# Minibinder substitutions against CutA

The target is the divalent-cation tolerance protein CutA from Thermodesulfobacteriota, and the binder is a 74-residue minibinder with three helices.

Target sequence: MCGGVIMNKYIQVVTTFEKYEEAKKVAEQLVAARLTACVQIVPNCHSVYRWQGKVESAHEIVCTMKSRLDLFPRLCEAITSMHSYEVPEIVATEIIDASPEYLNWLDRELLPQQDD

Starting binder sequence: GGRSKADRSPFAAALVTLEYLAEELGMTDEELEEYAREYLRDVLSSLSEEEREEARRVFAEFFRRRREERERQQ

Predicted complex (target, then binder):
């Protein structure tokens, strides 16, 4: 038991961009702010989706990043504010486990957690 | 989606973080200023001179508003 400390839940967050340079700049800003520890940018994604009652497709840049669940509201606010899309995709999935040294690194690079 | 926003906030990540550090961790303005300096150092190479000027203006405005709020609550 962690003596009254809230157990960390880590998340992977996905968002997409129209342009690589936008994705790169946003990723750099989020890492520097320590809202995420790392962002992977994947430049060749063909997206197919429903929009305004129609099936559409687009070429998109995918960003995946590692963070902590308690930071998600702030991460989401930051991405929304910087994003060129009015309604960007921002989706979190829980990381159920990772290697111990990797988790230690995430903890060191992310913003401190609120004390109880 | 094909719809662009007219207004974007390029330093939103730093501002959101400053609010988090202030509200959730109770950091002082001196500690927040240190964070802002470190943030700018980390992104400096990816910013144009115009972007650097904008960042300075954005952070100056953030700290100015905090000082005014403290003075009103005294």
């Amino acid at each position: 038991m962690c003596g009254g400390v809230i157990m960390n839940k880590y998340i992977q967050v996905v968002t997409t961009f129209e342009k690589y340079e936008e994705a790169k700049k946003v990723a750099e800003q989020l890492v520097a702010a320590r809202l995420t520890a790392c962002v992977q940018i994947v430049p060749n994604c063909h997206s197919v989706y429903r929009w305004q009652g129609k099936v559409e497709s687009a070429h998109e840049i995918v960003c995946t990043m590692k963070s902590r669940l308690d930071l998600f509201p702030r991460l989401c606010e930051a991405i929304t504010s910087m994003h060129s899309y009015e309604v960007p995709e921002i989706v979190a999935t829980e990381i159920i486990d990772a290697s111990p040294e990797y988790l230690n690194w995430l903890d060191r690079e992310l913003l401190p957690q609120q004390d109880d | 989606g094909g719809r662009s926003k007219a207004d974007r906030s390029p330093f939103a990540a730093a501002l959101v973080t400053l609010e988090y550090l202030a509200e959730e961790l109770g950091m002082t303005d001196e500690e927040l200023e240190e964070y802002a300096r470190e943030y700018l150092r980390d992104v400096l190479s990816s910013l144009s001179e115009e972007e650097r000027e904008e960042a300075r203006r954005v952070f100056a405005e953030f700290f100015r508003r905090r000082r005014e709020e403290r003075e009103r609550q005294q």

The site on CutA is formed mostly by helices and loops. Leu30, Ala78 and Met82 make a nonpolar patch beside Gln29, while Ala32, Ala33, Leu71, Leu111 and Pro112 offer further nonpolar surface. The charged residues include Lys25, Asp70, Arg74 and Glu77. The starting binder lays its first helix across this site, with additional contacts from its N-terminal loop and its other two helices.

All structures and binding changes described here are computed predictions, and none has been checked by measurement. Each mutant is made from the parent, meaning the best design up to that point, and is compared with it.

1. Were the binder to take on valine in place of Ala13, the predicted result would be a large loss of binding. Ala13, in the first helix, rests against the target's Gln29, Leu30 and Met82. Valine keeps these neighbours and reaches Ala78 too. Elsewhere, binder Thr17 loses its hydrogen bond to the backbone of target Ala33, and binder Glu24 gains a backbone hydrogen bond to target Gln114. A likely reading is that the branched side chain is too bulky here and disturbs how the helix sits. Ala13 stays.

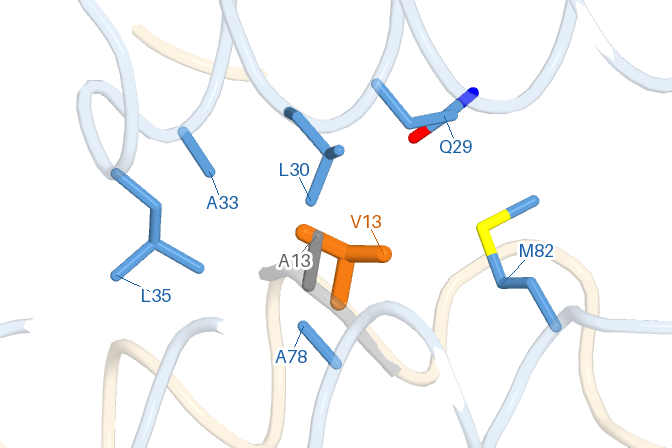
Valine in place of binder Ala13, with the old side chain gray, the new one orange, and target residues including Gln29, Leu30, Ala78 and Met82 blue. The close-ups each come from a single predicted structure, whose polar contacts are dashed; the text follows the consensus of the predictions, so the two can differ.

2. Introduced into the binder, leucine in place of Lys5 gives a predicted affinity that is about the same. In the N-terminal loop, Lys5 hydrogen bonds to the backbones of target Thr80 and Ser84 and lies against Glu86. Leucine makes no lasting contact. Binder Thr17 also loses its bond to target Ala33, against which binder Tyr35 now settles. The lysine's contacts appear to be worth little, perhaps because the loop is flexible. The parent is unchanged.

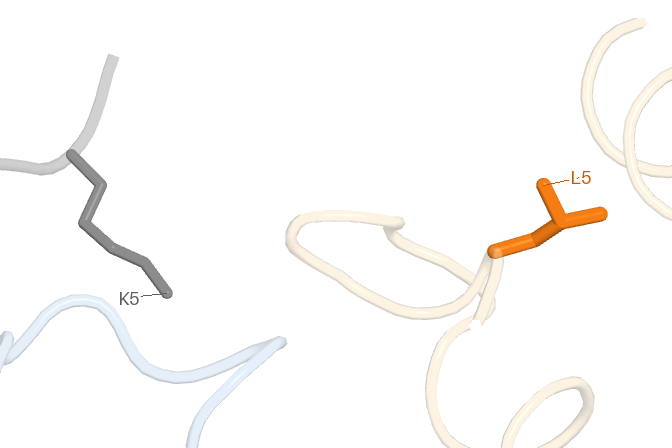
Leucine in place of binder Lys5, with the old binder laid onto the new pose and no target residue near enough to draw.

3. Relative to the parent, a mutant with glycine in place of Asp42 is expected to bind about equally well. This second-helix position only grazes target Ala32 with either residue, and the contacts of binder Thr17 and Tyr35 shift as in the previous mutant. Glycine usually weakens a helix, but no clear cost shows at this edge of the interface. The substitution is not carried forward.

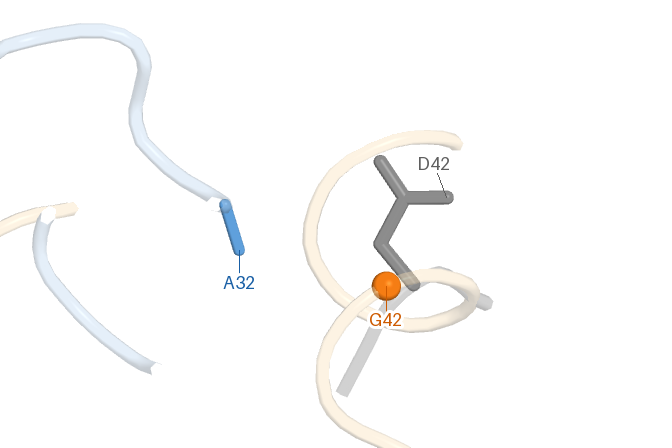
Glycine in place of binder Asp42, beside target Ala32.

4. Provided alanine is present in place of Thr17, the binder's hold on the target is predicted to tighten. Thr17, in the first helix, touches target Leu111 and hydrogen bonds to the backbone of Ala33. Alanine keeps only the Leu111 contact, but its neighbours gain: binder Glu19 forms a salt bridge with target Arg74, Tyr20 hydrogen bonds to target Asp70, and Leu21 meets target Leu111. The smaller, helix-favoring residue plausibly lets the whole helix seat better, which would outweigh the lost bond. This mutant becomes the parent.

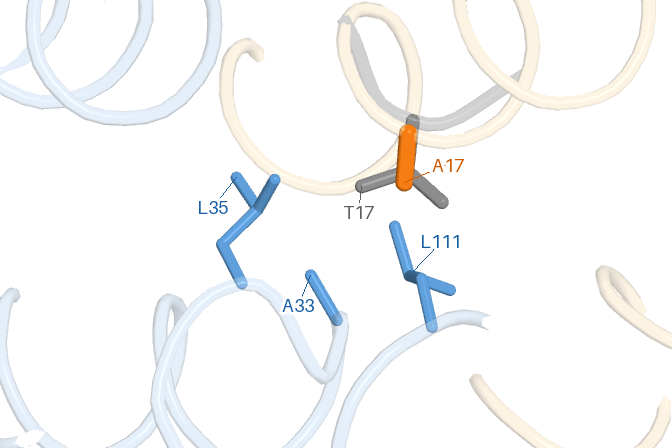
Alanine in place of binder Thr17, with target Ala33, Leu35 and Leu111.

5. Were the binder to take on glutamate in place of Arg8 and methionine in place of Ala17, the computed result would be much weaker binding. In the parent, the loop residue Arg8 forms a salt bridge with target Glu22 and lies along Met82 and His83, while Ala17 touches target Leu111. The mutant cannot be placed reliably on the target, so its contacts are unknown. Charge repulsion at position 8 and crowding at position 17 are both plausible, but their effects cannot be separated. Neither substitution is kept.

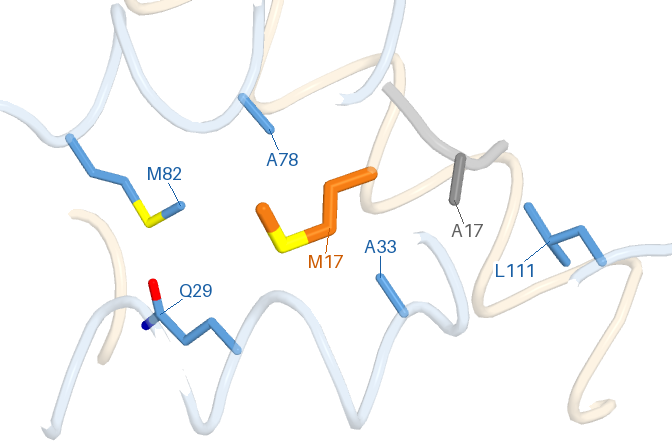
Methionine in place of binder Ala17, with target Gln29, Ala33, Ala78, Met82 and Leu111.

6. Introduced into the binder, lysine in place of Arg8 leaves the modelled affinity essentially conserved. The salt bridge to target Glu22 and the packing against Met82 and His83 give way to a hydrogen bond with the His83 backbone. The salt bridge therefore seems dispensable, at least while the side chain stays positive and finds another partner. The parent retains Arg8.

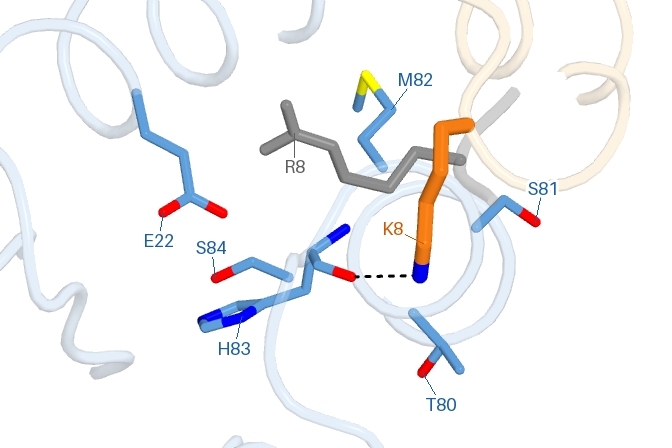
Lysine in place of binder Arg8, with target Glu22 and the stretch from Thr80 to Ser84.

7. Relative to the parent, a mutant with glycine in place of Ser4 and methionine in place of Leu25 is predicted to bind much the same. Ser4, in the loop, only brushes target Ser84 and Glu86, and glycine has no persistent contact. Leu25, in the first helix, lies against target Pro112 and Gln114, whereas methionine lies against Pro112 and Gln113. Either nonpolar side chain seems able to cover the proline ring. Neither substitution goes forward.

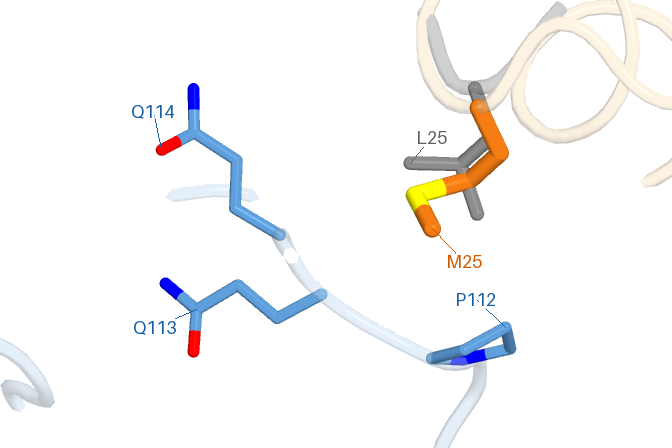
Methionine in place of binder Leu25, with target Pro112, Gln113 and Gln114.

8. Provided leucine is present in place of Ala17, the binder's hold is expected to loosen. Leucine touches target Ala33 as well as Leu111, and binder Val16 gains contact with target Leu35. However, binder Glu19 loses its salt bridge to target Arg74, and binder Tyr35 loses both its hydrogen bond and its packing with target Ala33. Since alanine also outperforms threonine, the likely lesson is that bulk at position 17 costs useful contacts nearby. Ala17 stays.

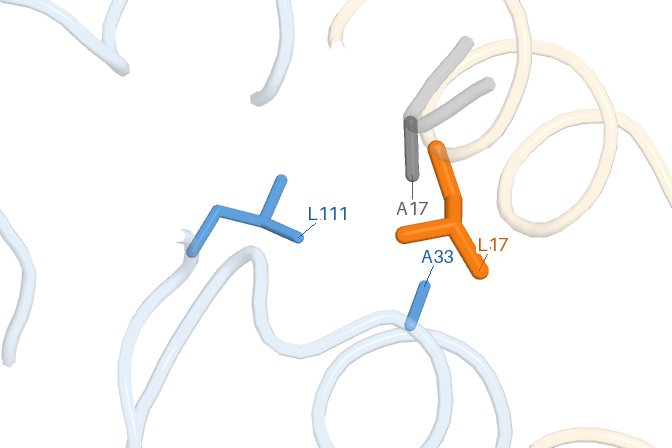
Leucine in place of binder Ala17, with target Ala33 and Leu111.

9. Were the binder to take on isoleucine in place of Val16 and aspartate in place of Thr28, the predicted result would be little change in binding. Isoleucine sits in the first helix against target Arg74, Glu77 and Ala78, just as valine does, although binder Leu21 loses a contact with target Pro112. Position 28, in a loop, has no stable contact in either form. There appears to be room for an extra carbon at position 16, with no evident reward. The parent stands.

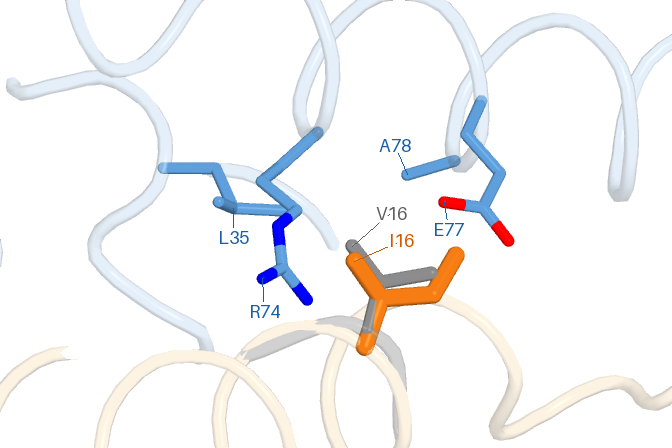
Isoleucine in place of binder Val16, with target Leu35, Arg74, Glu77 and Ala78.

10. Introduced into the binder, aspartate in place of Glu19 gives a computed affinity close to the parent's. The shorter acid on the first helix keeps the salt bridge with target Arg74 and no longer sits near the like charge of target Glu77. Binder Glu23, however, loses its own bridge to Arg74. The relief and the loss may roughly cancel, and Glu19 is retained.

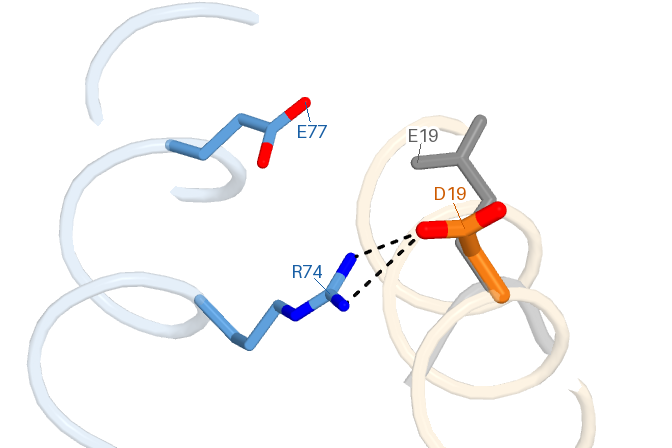
Aspartate in place of binder Glu19, with target Arg74 and Glu77.

11. Relative to the parent, a mutant with tyrosine in place of Ala6 and isoleucine in place of Pro10 is predicted to bind better. Both positions are in the N-terminal loop. Ala6 has no lasting contact and tyrosine only skims target Ser81, while isoleucine adds a faint contact with target Lys25 to proline's faint ones with Gln29 and Met82. These explain little. The clearer change is earlier in the loop, where binder Arg3 gains hydrogen bonds to the backbones of target Thr80 and His83, and binder Ser4 bonds to target Ser81. The pair may let the loop lie more favorably, though neither can be credited alone. This mutant becomes the parent, carrying both substitutions along with Ala17.

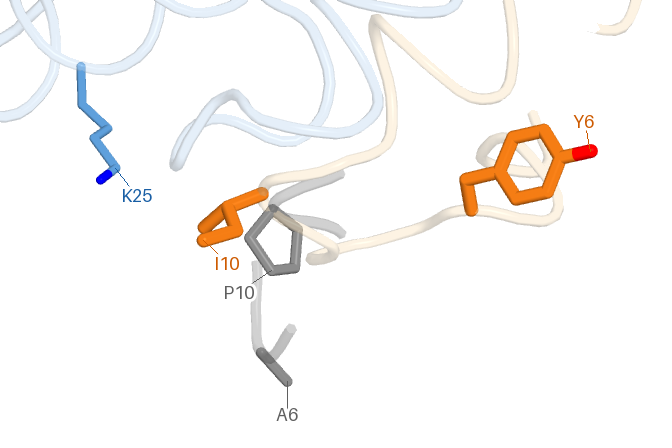
Isoleucine in place of binder Pro10 and tyrosine in place of binder Ala6, with target Lys25.

12. Provided methionine is present in place of Ala13, the binder's modelled hold loosens greatly. Methionine adds target Val26 and Ala78 to alanine's contacts with Gln29, Leu30 and Met82, and binder Ile10, Val16 and Tyr39 also gain packing. Yet the hydrogen bonds just acquired by binder Arg3 and Ser4 disappear. Flexible methionine and branched valine both fare far worse than alanine, which suggests that size is the problem, however much extra surface is touched. The parent keeps Ala13.

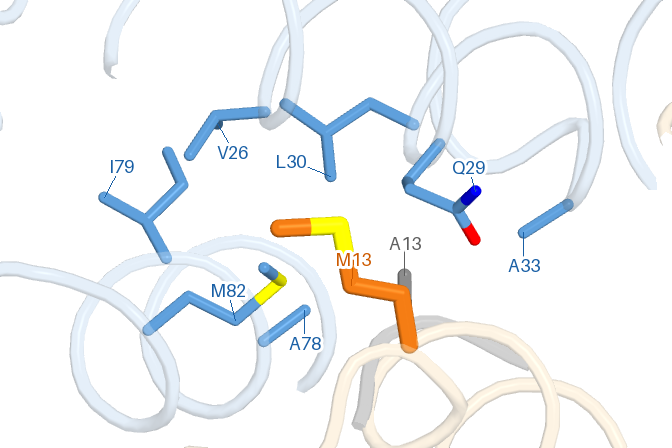
Methionine in place of binder Ala13, with target residues including Val26, Gln29, Leu30, Ala78 and Met82.

13. Were the binder to take on tryptophan in place of Tyr35, no appreciable change in binding would be expected. From the second helix, Tyr35 covers target Ala33 and Leu111 and hydrogen bonds to the Ala33 backbone. Tryptophan keeps the packing without the bond. Binder Ala17 gains contact with target Leu111, while binder Arg3 loses its bond to target His83. An aromatic ring on this nonpolar surface seems to be enough, with or without the hydroxyl. The substitution is not adopted.

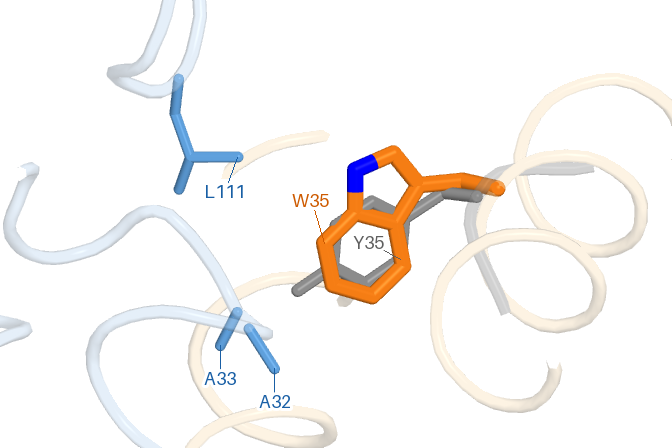
Tryptophan in place of binder Tyr35, with target Ala32, Ala33 and Leu111.

14. Introduced together, lysine in place of Arg8 and tryptophan in place of Tyr35 give a predicted affinity that is roughly conserved. In this parent, Arg8 makes a backbone-to-backbone hydrogen bond with target Ser81. Lysine preserves it and also bonds to the backbone of target His83, while binder Arg3 loses its bond there. Tryptophan again covers target Ala33 and Leu111 without tyrosine's hydrogen bond. These conservative substitutions, each neutral when tried alone, are also neutral together, and the parent is unchanged.

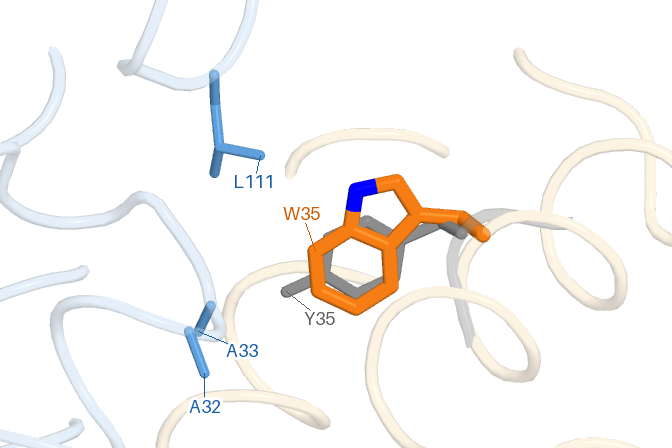
Tryptophan in place of binder Tyr35 in the double mutant, with target Ala32, Ala33 and Leu111.

15. Relative to the parent, a mutant with arginine in place of Tyr20 and glutamine in place of Glu23 is predicted to bind far worse. Both lie in the first helix. Tyr20 nestles among target Leu71, Arg74 and Leu111 and hydrogen bonds to Arg68, Asp70 and the Pro112 backbone, while Glu23 forms a salt bridge with target Arg74. No dependable bound arrangement emerges for the mutant. It removes an aromatic ring and an acid and adds positive charge near the target's arginines, any of which could hurt, so neither substitution can be singled out. Both are dropped.

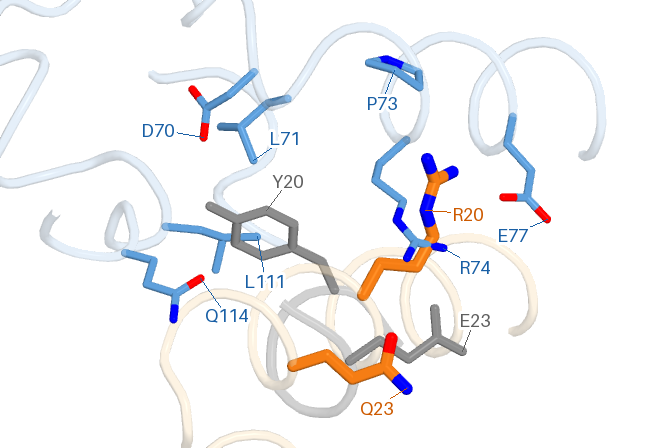
Arginine in place of binder Tyr20 and glutamine in place of binder Glu23, laid onto the earlier design's pose, with target residues including Asp70, Leu71, Arg74 and Leu111.

16. With alanine present in place of Glu71, the binder's grip is predicted to stay about as it is. This third-helix position has no sustained contact with the target before or after, which fits the neutral outcome. The substitution is not carried forward.

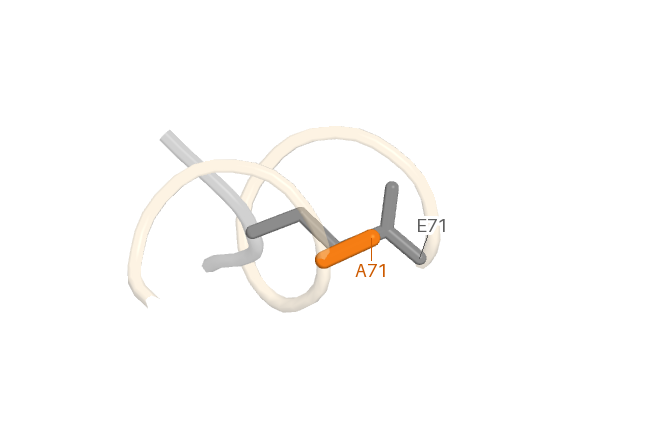
Alanine in place of binder Glu71, with no target residue near enough to draw.

The best design overall is mutant 11, with tyrosine in place of Ala6, isoleucine in place of Pro10 and alanine in place of Thr17. It is predicted to bind far better than the starting binder, and its interface is modelled with confidence.

Final binder sequence: GGRSKYDRSIFAAALVALEYLAEELGMTDEELEEYAREYLRDVLSSLSEEEREEARRVFAEFFRRRREERERQQ

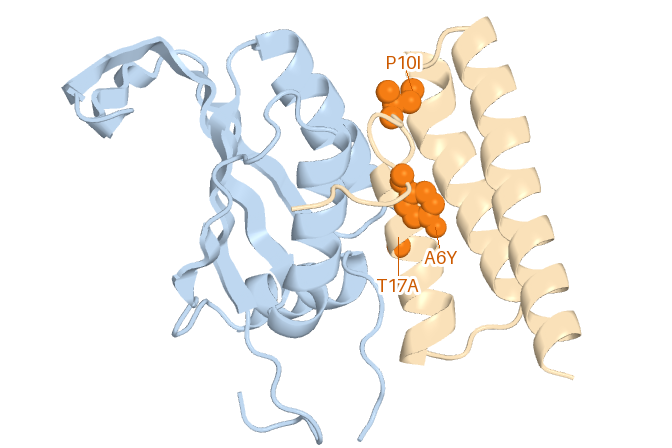
The whole final complex, with the target pale blue, the binder pale orange and the side chains that differ from the start as orange spheres.

Against this target, the predictions favor a first helix with small side chains at binder positions 13 and 17. Alanine is the best residue tried at both, facing target Gln29, Leu30 and Met82 from the first and lying near Leu111 at the second. Larger residues supply the surrounding contacts. Binder Tyr20 combines ring packing with hydrogen bonds, and Glu19, Glu23 and Glu24 pair with target Arg74, although their separate contributions are not established. Nonpolar residues suit position 16 (valine or isoleucine) and position 25 (leucine or methionine), and either tyrosine or tryptophan at position 35 covers target Ala33 and Leu111.

In the binder's N-terminal loop, the predictions favor Tyr6 and Ile10 as a pair, with Arg3 and Ser4 hydrogen bonding to the target around Thr80 to His83, and they accept arginine or lysine at position 8. The substitutions tried at binder positions 5, 28, 42 and 71 make little difference. The main thing to avoid is added bulk at positions 13 and 17, even when it creates new contacts. The predictions also disfavor an acid at position 8 combined with methionine at 17, and the joint replacement of Tyr20 and Glu23 by arginine and glutamine beside the target's Arg74.